# Designing a nanobody against ribosomal protein bL17

An arginine stands on a β-strand in the middle of this site, offering a long flank to pack against and a positive tip to pair with. It belongs to bL17, a protein of the bacterial large ribosomal subunit. Nothing here is measured: every structure and every effect on binding is a model's prediction.

Target: MRHRKAGKKLSRNASHRRALLRNLVTELLRHGRIKTTLAKAKAMQSVAEKMITLGKRGDLHARRQALSFIQSKDMVHELFDTIAARYADRHGGYTRVLKLGQRQGDAAHIAIIELVEEK

Starting nanobody: QVQLVESGGGLVQAGGSLRLSCAASRRLSIEYDMAWFRQAPGKEREFVAKITGTGSFTTYGDSVKGRFTISRDKGKNTVYLQMDSLKPEDTAVYYCAAIELPTEESLRPGYSYWGQGTQVTVSS

Here is the predicted structure of the unmutated complex.
Amino acid sequence: MRHRKAGKKLSRNASHRRALLRNLVTELLRHGRIKTTLAKAKAMQSVAEKMITLGKRGDLHARRQALSFIQSKDMVHELFDTIAARYADRHGGYTRVLKLGQRQGDAAHIAIIELVEEK
Amino acid sequence: QVQLVESGGGLVQAGGSLRLSCAASRRLSIEYDMAWFRQAPGKEREFVAKITGTGSFTTYGDSVKGRFTISRDKGKNTVYLQMDSLKPEDTAVYYCAAIELPTEESLRPGYSYWGQGTQVTVSS
């Protein structure tokens, strides 16, 4: 019982990482662009593109799956009705990461992640 | 410091068109998005349109969707607002703004620079 800390810690780390990615992906879809660290931009990129792929499928199962992650009804509506339509003829590559160099204080690598224009 | 200067306002009949321009005094970093806002007398400032710094994404207020188009110039120093099918309700001072991107620490955009505004008057 006392050694469950390792399993509990791993569960909390996965939950924390999921919550971080949820917020970043949701705001990326909401605003079209977000500035963060390069590591976080890369980590969120596949998740964001998976959400757009769900929007392109458009069926009820895809919508429920997107809602379980995004947890914002209004953003899921925007994803499925507006954002996904921009990429109807595109097969992946819906986001782009633009490197901005290092932030001074902590030398973190900073980047912009943005939705790619498809028109 | 960057100065934003709006132009192209004026008097136009309902159903007509105008094209507003917003010129920046120097090229802004791709870290800024550009937007148009408007304020009618006695009302709060209202979001009209936004275009991302790379031009990859545009957003419109509900009251202008389908009638207004935001775009940008080659070189990205000038942003345009094409206003079609104008209504008397579109009468306002139109402001250009430069918007700081959301970050993970602040999940909301910031507003760094504003123009002085240009008057648009739509007569019935």
């Amino acid at each position: 019982m006392r050694h469950r800390k390792a399993g509990k810690k791993l569960s909390r780390n996965a939950s924390h990482r999921r919550a971080l990615l949820r917020n970043l992906v949701t705001e990326l879809l909401r605003h079209g662009r977000i500035k963060t660290t390069l590591a976080k931009a890369k980590a969120m990129q596949s998740v964001a593109e998976k959400m757009i792929t769900l929007g392109k499928r458009g069926d009820l199962h895809a919508r429920r799956q997107a809602l379980s992650f995004i947890q914002s009804k209004d953003m899921v509506h925007e994803l499925f009705d507006t954002i996904a339509a921009r990429y109807a003829d595109r097969h992946g590559g819906y986001t782009r990461v633009l490197k901005l160099g290092q932030r001074q204080g902590d030398a973190a690598h900073i980047a912009i992640i943005e939705l790619v224009e498809e028109k | 410091q960057v100065q934003l200067v709006e132009s192209g306002g004026g008097l136009v009949q309902a159903g007509g068109s105008l094209r507003l321009s917003c010129a920046a005094s120097r090229r802004l970093s791709i870290e800024y998005d550009m937007a148009w806002f408007r304020q009618a007398p006695g009302k709060e400032r209202e979001f009209v349109a936004k275009i991302t710094g790379t031009g990859s994404f545009t957003t419109y207020g509900d009251s202008v969707k389908g009638r207004f188009t935001i775009s940008r110039d080659k070189g990205k120093n000038t942003v345009y607002l094409q206003m079609d099918s104008l209504k008397p309700e579109d009468t306002a001072v139109y402001y250009c703004a430069a918007i700081e991107l959301p970050t993970e620490e602040s999940l909301r955009p910031g507003y760094s620079y504003w123009g002085q505004g240009t008057q648009v008057t739509v007569s019935s």

Numbering is sequential along each chain, with no antibody scheme. Each mutant carries one replacement in the nanobody and is compared with the reference, the best design so far.

## 1. P109N

P109 in CDR3 rests against target H31. Does asparagine here compromise binding?

Result: Yes, predicted binding suffers. The mutant has no reliable pose, but losing proline's rigid ring may loosen the loop.

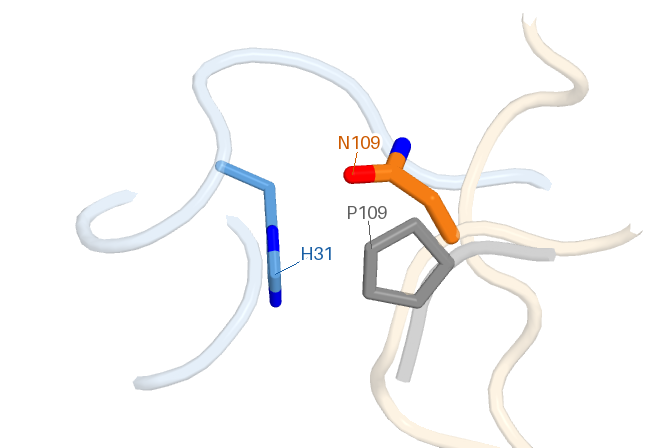
P109N beside target H31, with the old side chain gray, the new one orange and the target blue. These views use one predicted model apiece and draw its polar contacts as dashes; a bond that most other predictions lack is treated as absent in the text.

## 2. L101T

L101 in CDR3 lies against target R33, K35 and I112. Would threonine be worth keeping?

Result: No, modelled binding declines. Threonine hydrogen-bonds to target R33 and touches I34 and K35, but loses I112. The new polar contacts, here and elsewhere, apparently cannot repay the lost hydrophobic packing.

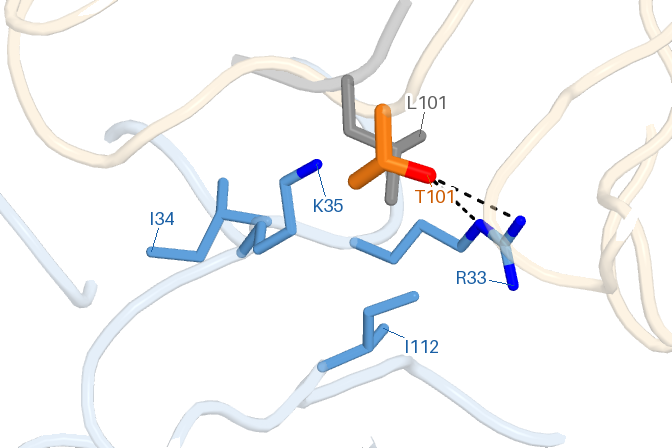
L101T with target R33, I34, K35 and I112.

## 3. I30T

I30 in CDR1 touches target I112, and its backbone hydrogen-bonds to target R33. Is the threonine mutant a stronger binder?

Result: No, it is predicted to be far weaker. No dependable pose emerges. Threonine keeps the branched shape, so the loss of nonpolar surface is a plausible cause.

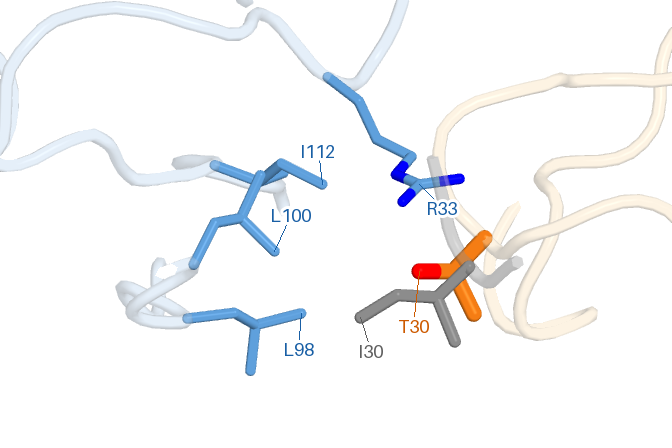
I30T with target R33, L98, L100 and I112.

## 4. G55I

G55 in CDR2 makes no lasting contact with the target. Does the nanobody bind better with isoleucine?

Result: No, worse, according to the model, which cannot place the mutant with confidence. Contacts do not explain this; perhaps the loop needs glycine's backbone freedom.

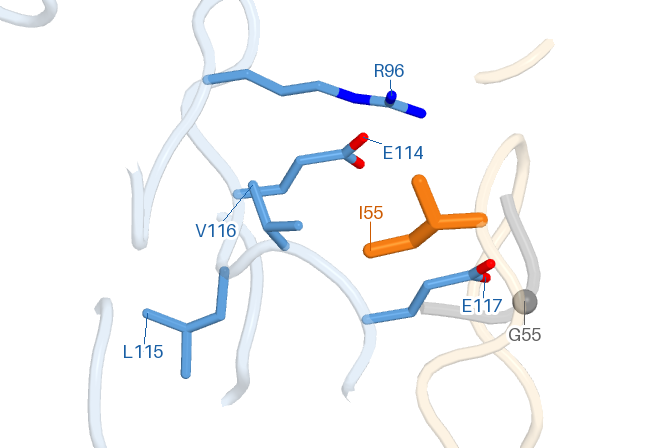
G55I with target R96 and E114 through E117.

## 5. F57W

F57 in CDR2 sits against target H31, G32, R86 and L115. Which way does tryptophan shift affinity?

Result: Upward; predicted affinity rises. The larger ring leaves target H31 and G32, keeps R86 and L115, and reaches I83, Y87, V116 and E117. Neighboring binder S56 gains hydrogen bonds to target E114 and the E117 backbone. Tryptophan probably covers this partly hydrophobic patch more fully. F57W becomes the reference.

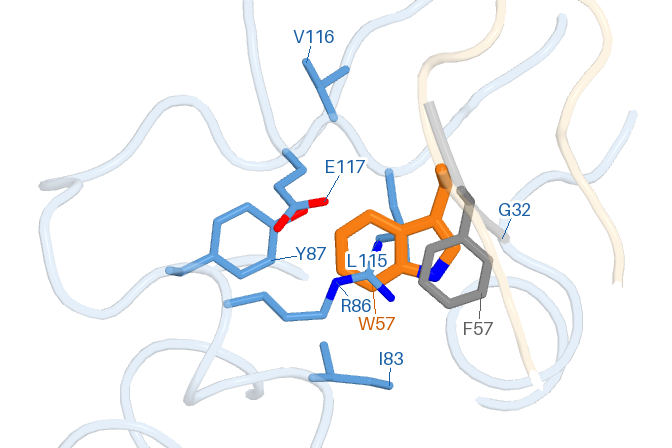
F57W with target G32, I83, R86, Y87 and L115 through E117.

## 6. W57Q

W57 now spans target I83, R86, Y87 and L115 through E117. Does glutamine compromise binding?

Result: Yes, severely, in the prediction. The pose becomes uncertain. A flexible, polar side chain presumably cannot supply the broad face of either aromatic ring.

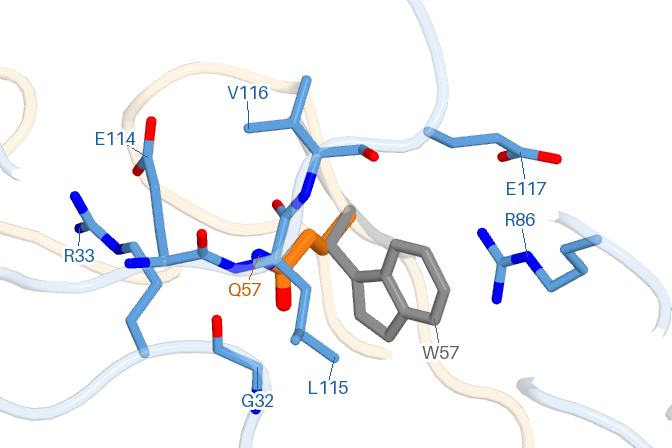
W57Q, laid onto the earlier design's pose, with target G32, R33, R86 and E114 through E117.

## 7. T52Q

T52 in CDR2 leans on target R33. Would glutamine be worth adopting?

Result: No, computed binding declines sharply. Glutamine still touches target R33 and hydrogen-bonds to the L115 backbone. However, binder S56 loses its bonds to that backbone and to target E114, and binder T54 no longer packs against E114. The newcomer seems to displace its neighbors.

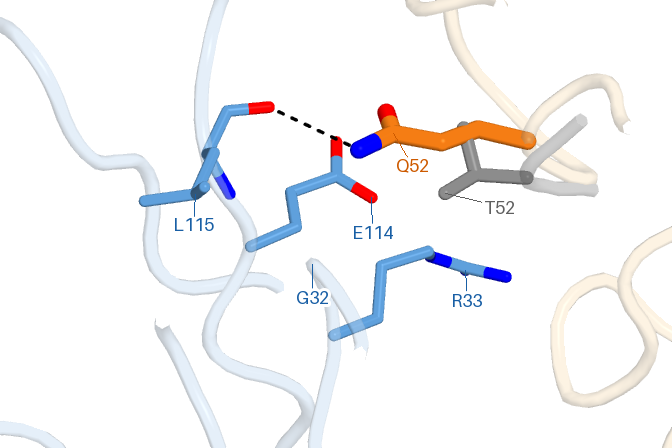
T52Q with target G32, R33, E114 and L115.

## 8. T52D

The reference still has T52 against target R33. Is the aspartate mutant a stronger binder?

Result: No, it is expected to be much weaker. There is no trustworthy pose to inspect. Although an acid might pair with the arginine, it could also repel nearby target E114.

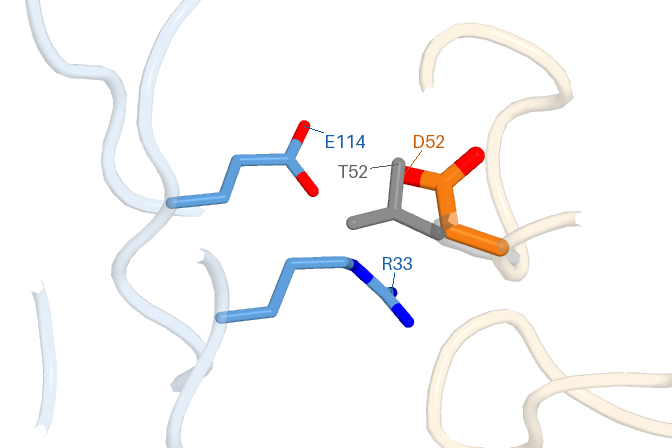
T52D with target R33 and E114.

## 9. L101Y

L101 nestles among target R33, K35 and I112. Does the nanobody bind better with tyrosine?

Result: No, the model has it binding far worse. Tyrosine holds no persistent target contact, and binder S56 loses its contacts with target V116 and E117. The ring may be too bulky for leucine's place.

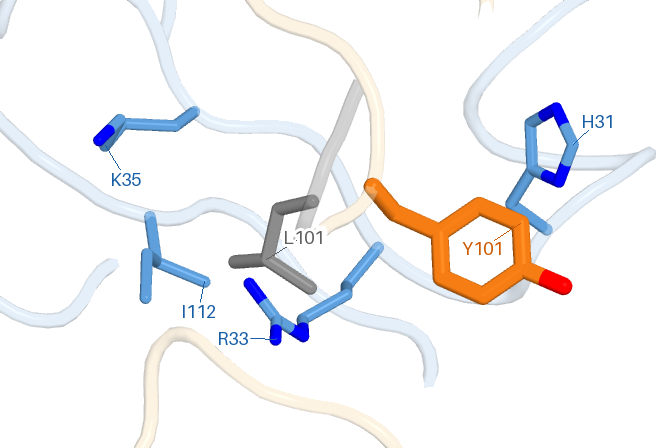
L101Y with target H31, R33, K35 and I112.

## 10. T52Y

Consider again T52, beside target R33. In which direction does tyrosine move affinity?

Result: Downward; affinity is predicted to drop. Tyrosine touches target G32 and R33 and hydrogen-bonds to the backbones of G32 and L115. Yet binder T54 and S56 lose the same contacts as with glutamine. Tyrosine costs less than glutamine, so size alone is no explanation; compact, neutral threonine probably best preserves the neighboring bonds.

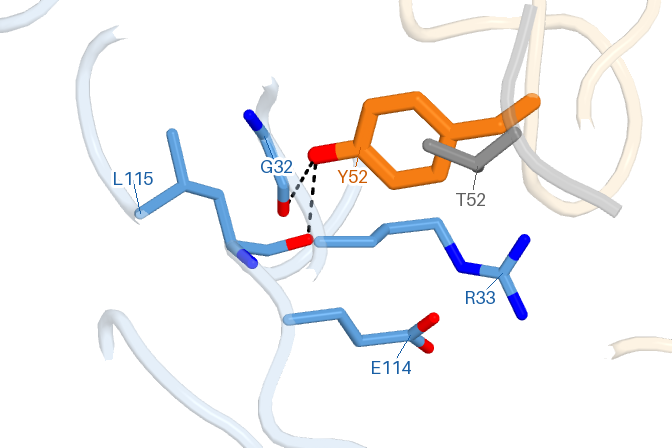
T52Y with target G32, R33, E114 and L115.

## 11. L101N

L101 contacts target R33, K35 and I112. Does asparagine, similar in size but polar, compromise binding?

Result: Yes, modelled binding weakens. Asparagine retains only target R33, and binder T54 stops packing against target E114. Taken with threonine and tyrosine, this suggests a need for a medium-sized hydrophobic side chain.

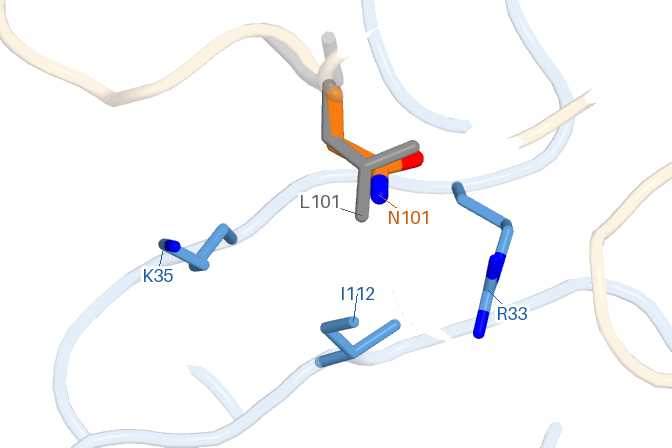
L101N with target R33, K35 and I112.

## 12. S56Y

S56 in CDR2 touches target V116 and hydrogen-bonds to E114 and the backbones of L115 and E117. Would tyrosine be worth keeping?

Result: No, predicted binding falls steeply. Tyrosine merely rests on target E117, the serine's bonds vanish, and binder T54, W57 and T58 also lose contacts. A small side chain likely lets the loop approach closely enough to bond.

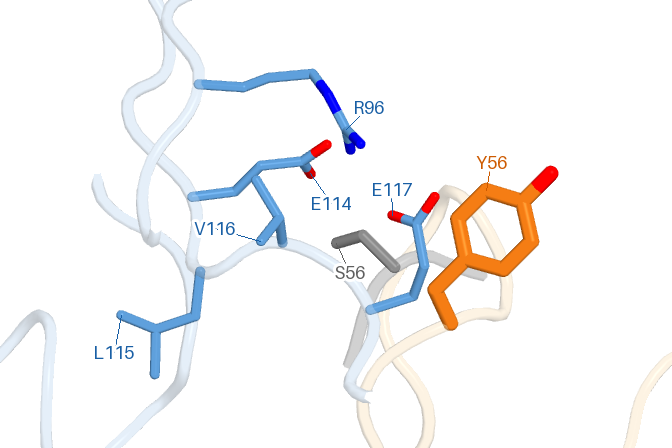
S56Y with target R96 and E114 through E117.

## 13. K50I

K50 in CDR2 hydrogen-bonds to the backbone of target H31. Is the isoleucine mutant a stronger binder?

Result: No, it is computed to be far weaker. The model settles on no convincing pose. Isoleucine lacks both lysine's reach and its donor group, which may explain the loss.

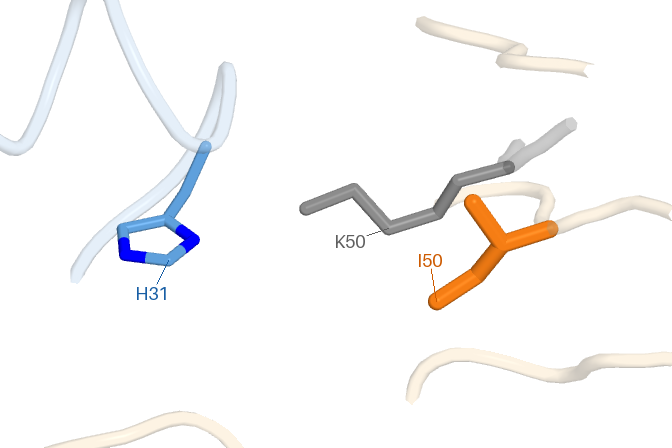
K50I beside target H31.

## 14. E104D

E104 in CDR3 hydrogen-bonds to target T36 and forms a salt bridge with K40. Does the nanobody bind better with aspartate?

Result: Yes, it is predicted to bind better. Aspartate keeps both interactions, packs against target T36 and adds a backbone-to-backbone hydrogen bond with K35. Binder I30 regains target I112, and binder L101 reaches target I34. The shorter acid probably draws the loop closer. E104D joins F57W in the reference.

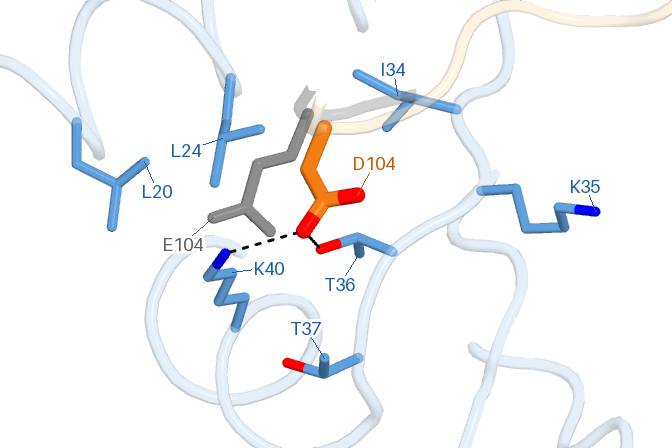
E104D with target L20, L24, I34 through T37, and K40.

## 15. D104P

D104 engages target K35, T36 and K40. Which way does proline shift affinity?

Result: Downward; expected affinity drops. The pose shifts, and proline lies against target L24, E27 and I34 instead. Binder K50 and T54 lose their hydrogen bonds to the target. Having neither a charge nor a backbone NH, proline presumably cannot anchor the loop as the acids do.

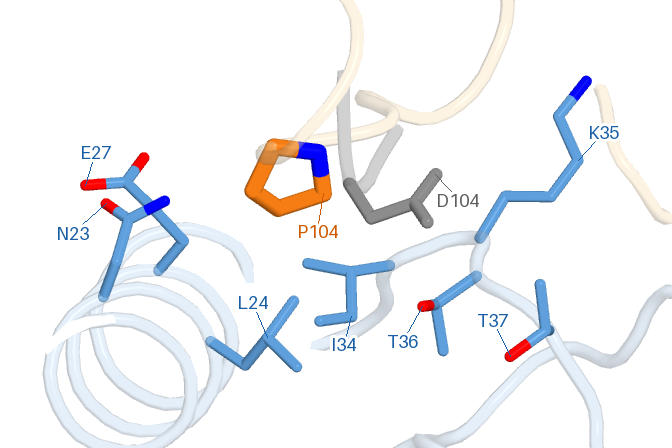
D104P with target N23, L24, E27 and I34 through T37.

## 16. P109S

P109 still rests against target H31. Does serine compromise binding?

Result: Yes, the prediction is for poorer binding. Serine makes no sustained target contact, and binder P102 loses target H31 and I34, despite new contacts elsewhere. As with asparagine, the loop may miss proline's rigidity and nonpolar surface.

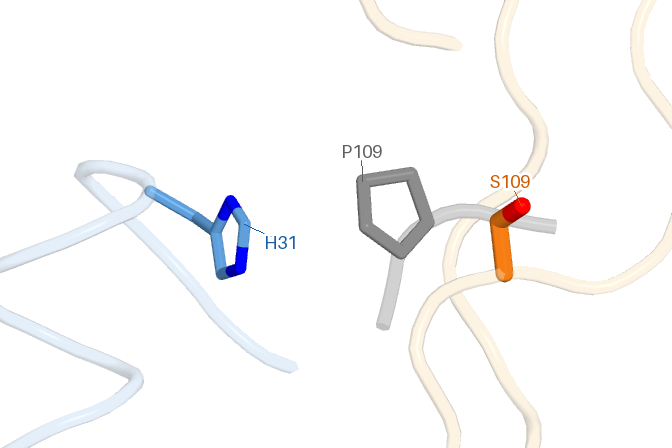
P109S beside target H31.

## The final design

The best design carries F57W and E104D. It is predicted to bind far better than the start, with moderate confidence in the modelled interface.

Final nanobody: QVQLVESGGGLVQAGGSLRLSCAASRRLSIEYDMAWFRQAPGKEREFVAKITGTGSWTTYGDSVKGRFTISRDKGKNTVYLQMDSLKPEDTAVYYCAAIELPTDESLRPGYSYWGQGTQVTVSS

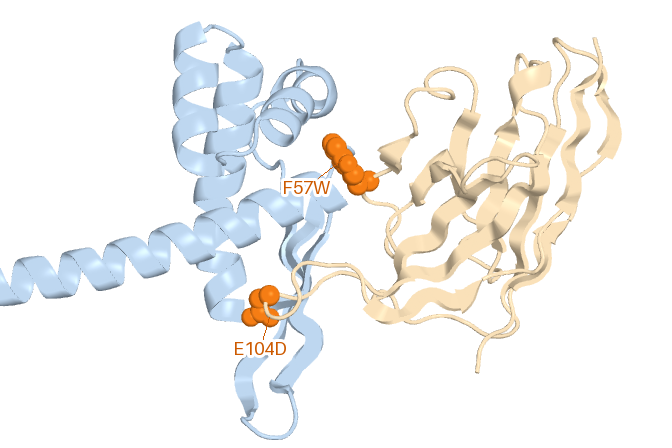
The whole final complex, with the target pale blue, the nanobody pale orange and the changed side chains as orange spheres.

## What this target wants

The predictions favor a large aromatic at binder position 57, covering target I83, R86, Y87 and L115, and a short acid at 104, facing target T36 and K40. They favor hydrophobic I30 and L101 near target R33 and I112, with binder K50 and P109 meeting target H31. Beside target E114 through E117, CDR2 fares best with small residues: T52, G55 and S56. Binder E31 and D33 form salt bridges with target K35 and R33, respectively, though neither is tested here.

The predictions disfavor polar replacements at binder positions 30, 57, 101 and 109, extra bulk at 52, 55, 56 and 101, an acid at 52, isoleucine at 50 and proline at 104. A new hydrogen bond appears to be a poor bargain when it costs existing packing or a neighbor's bonds.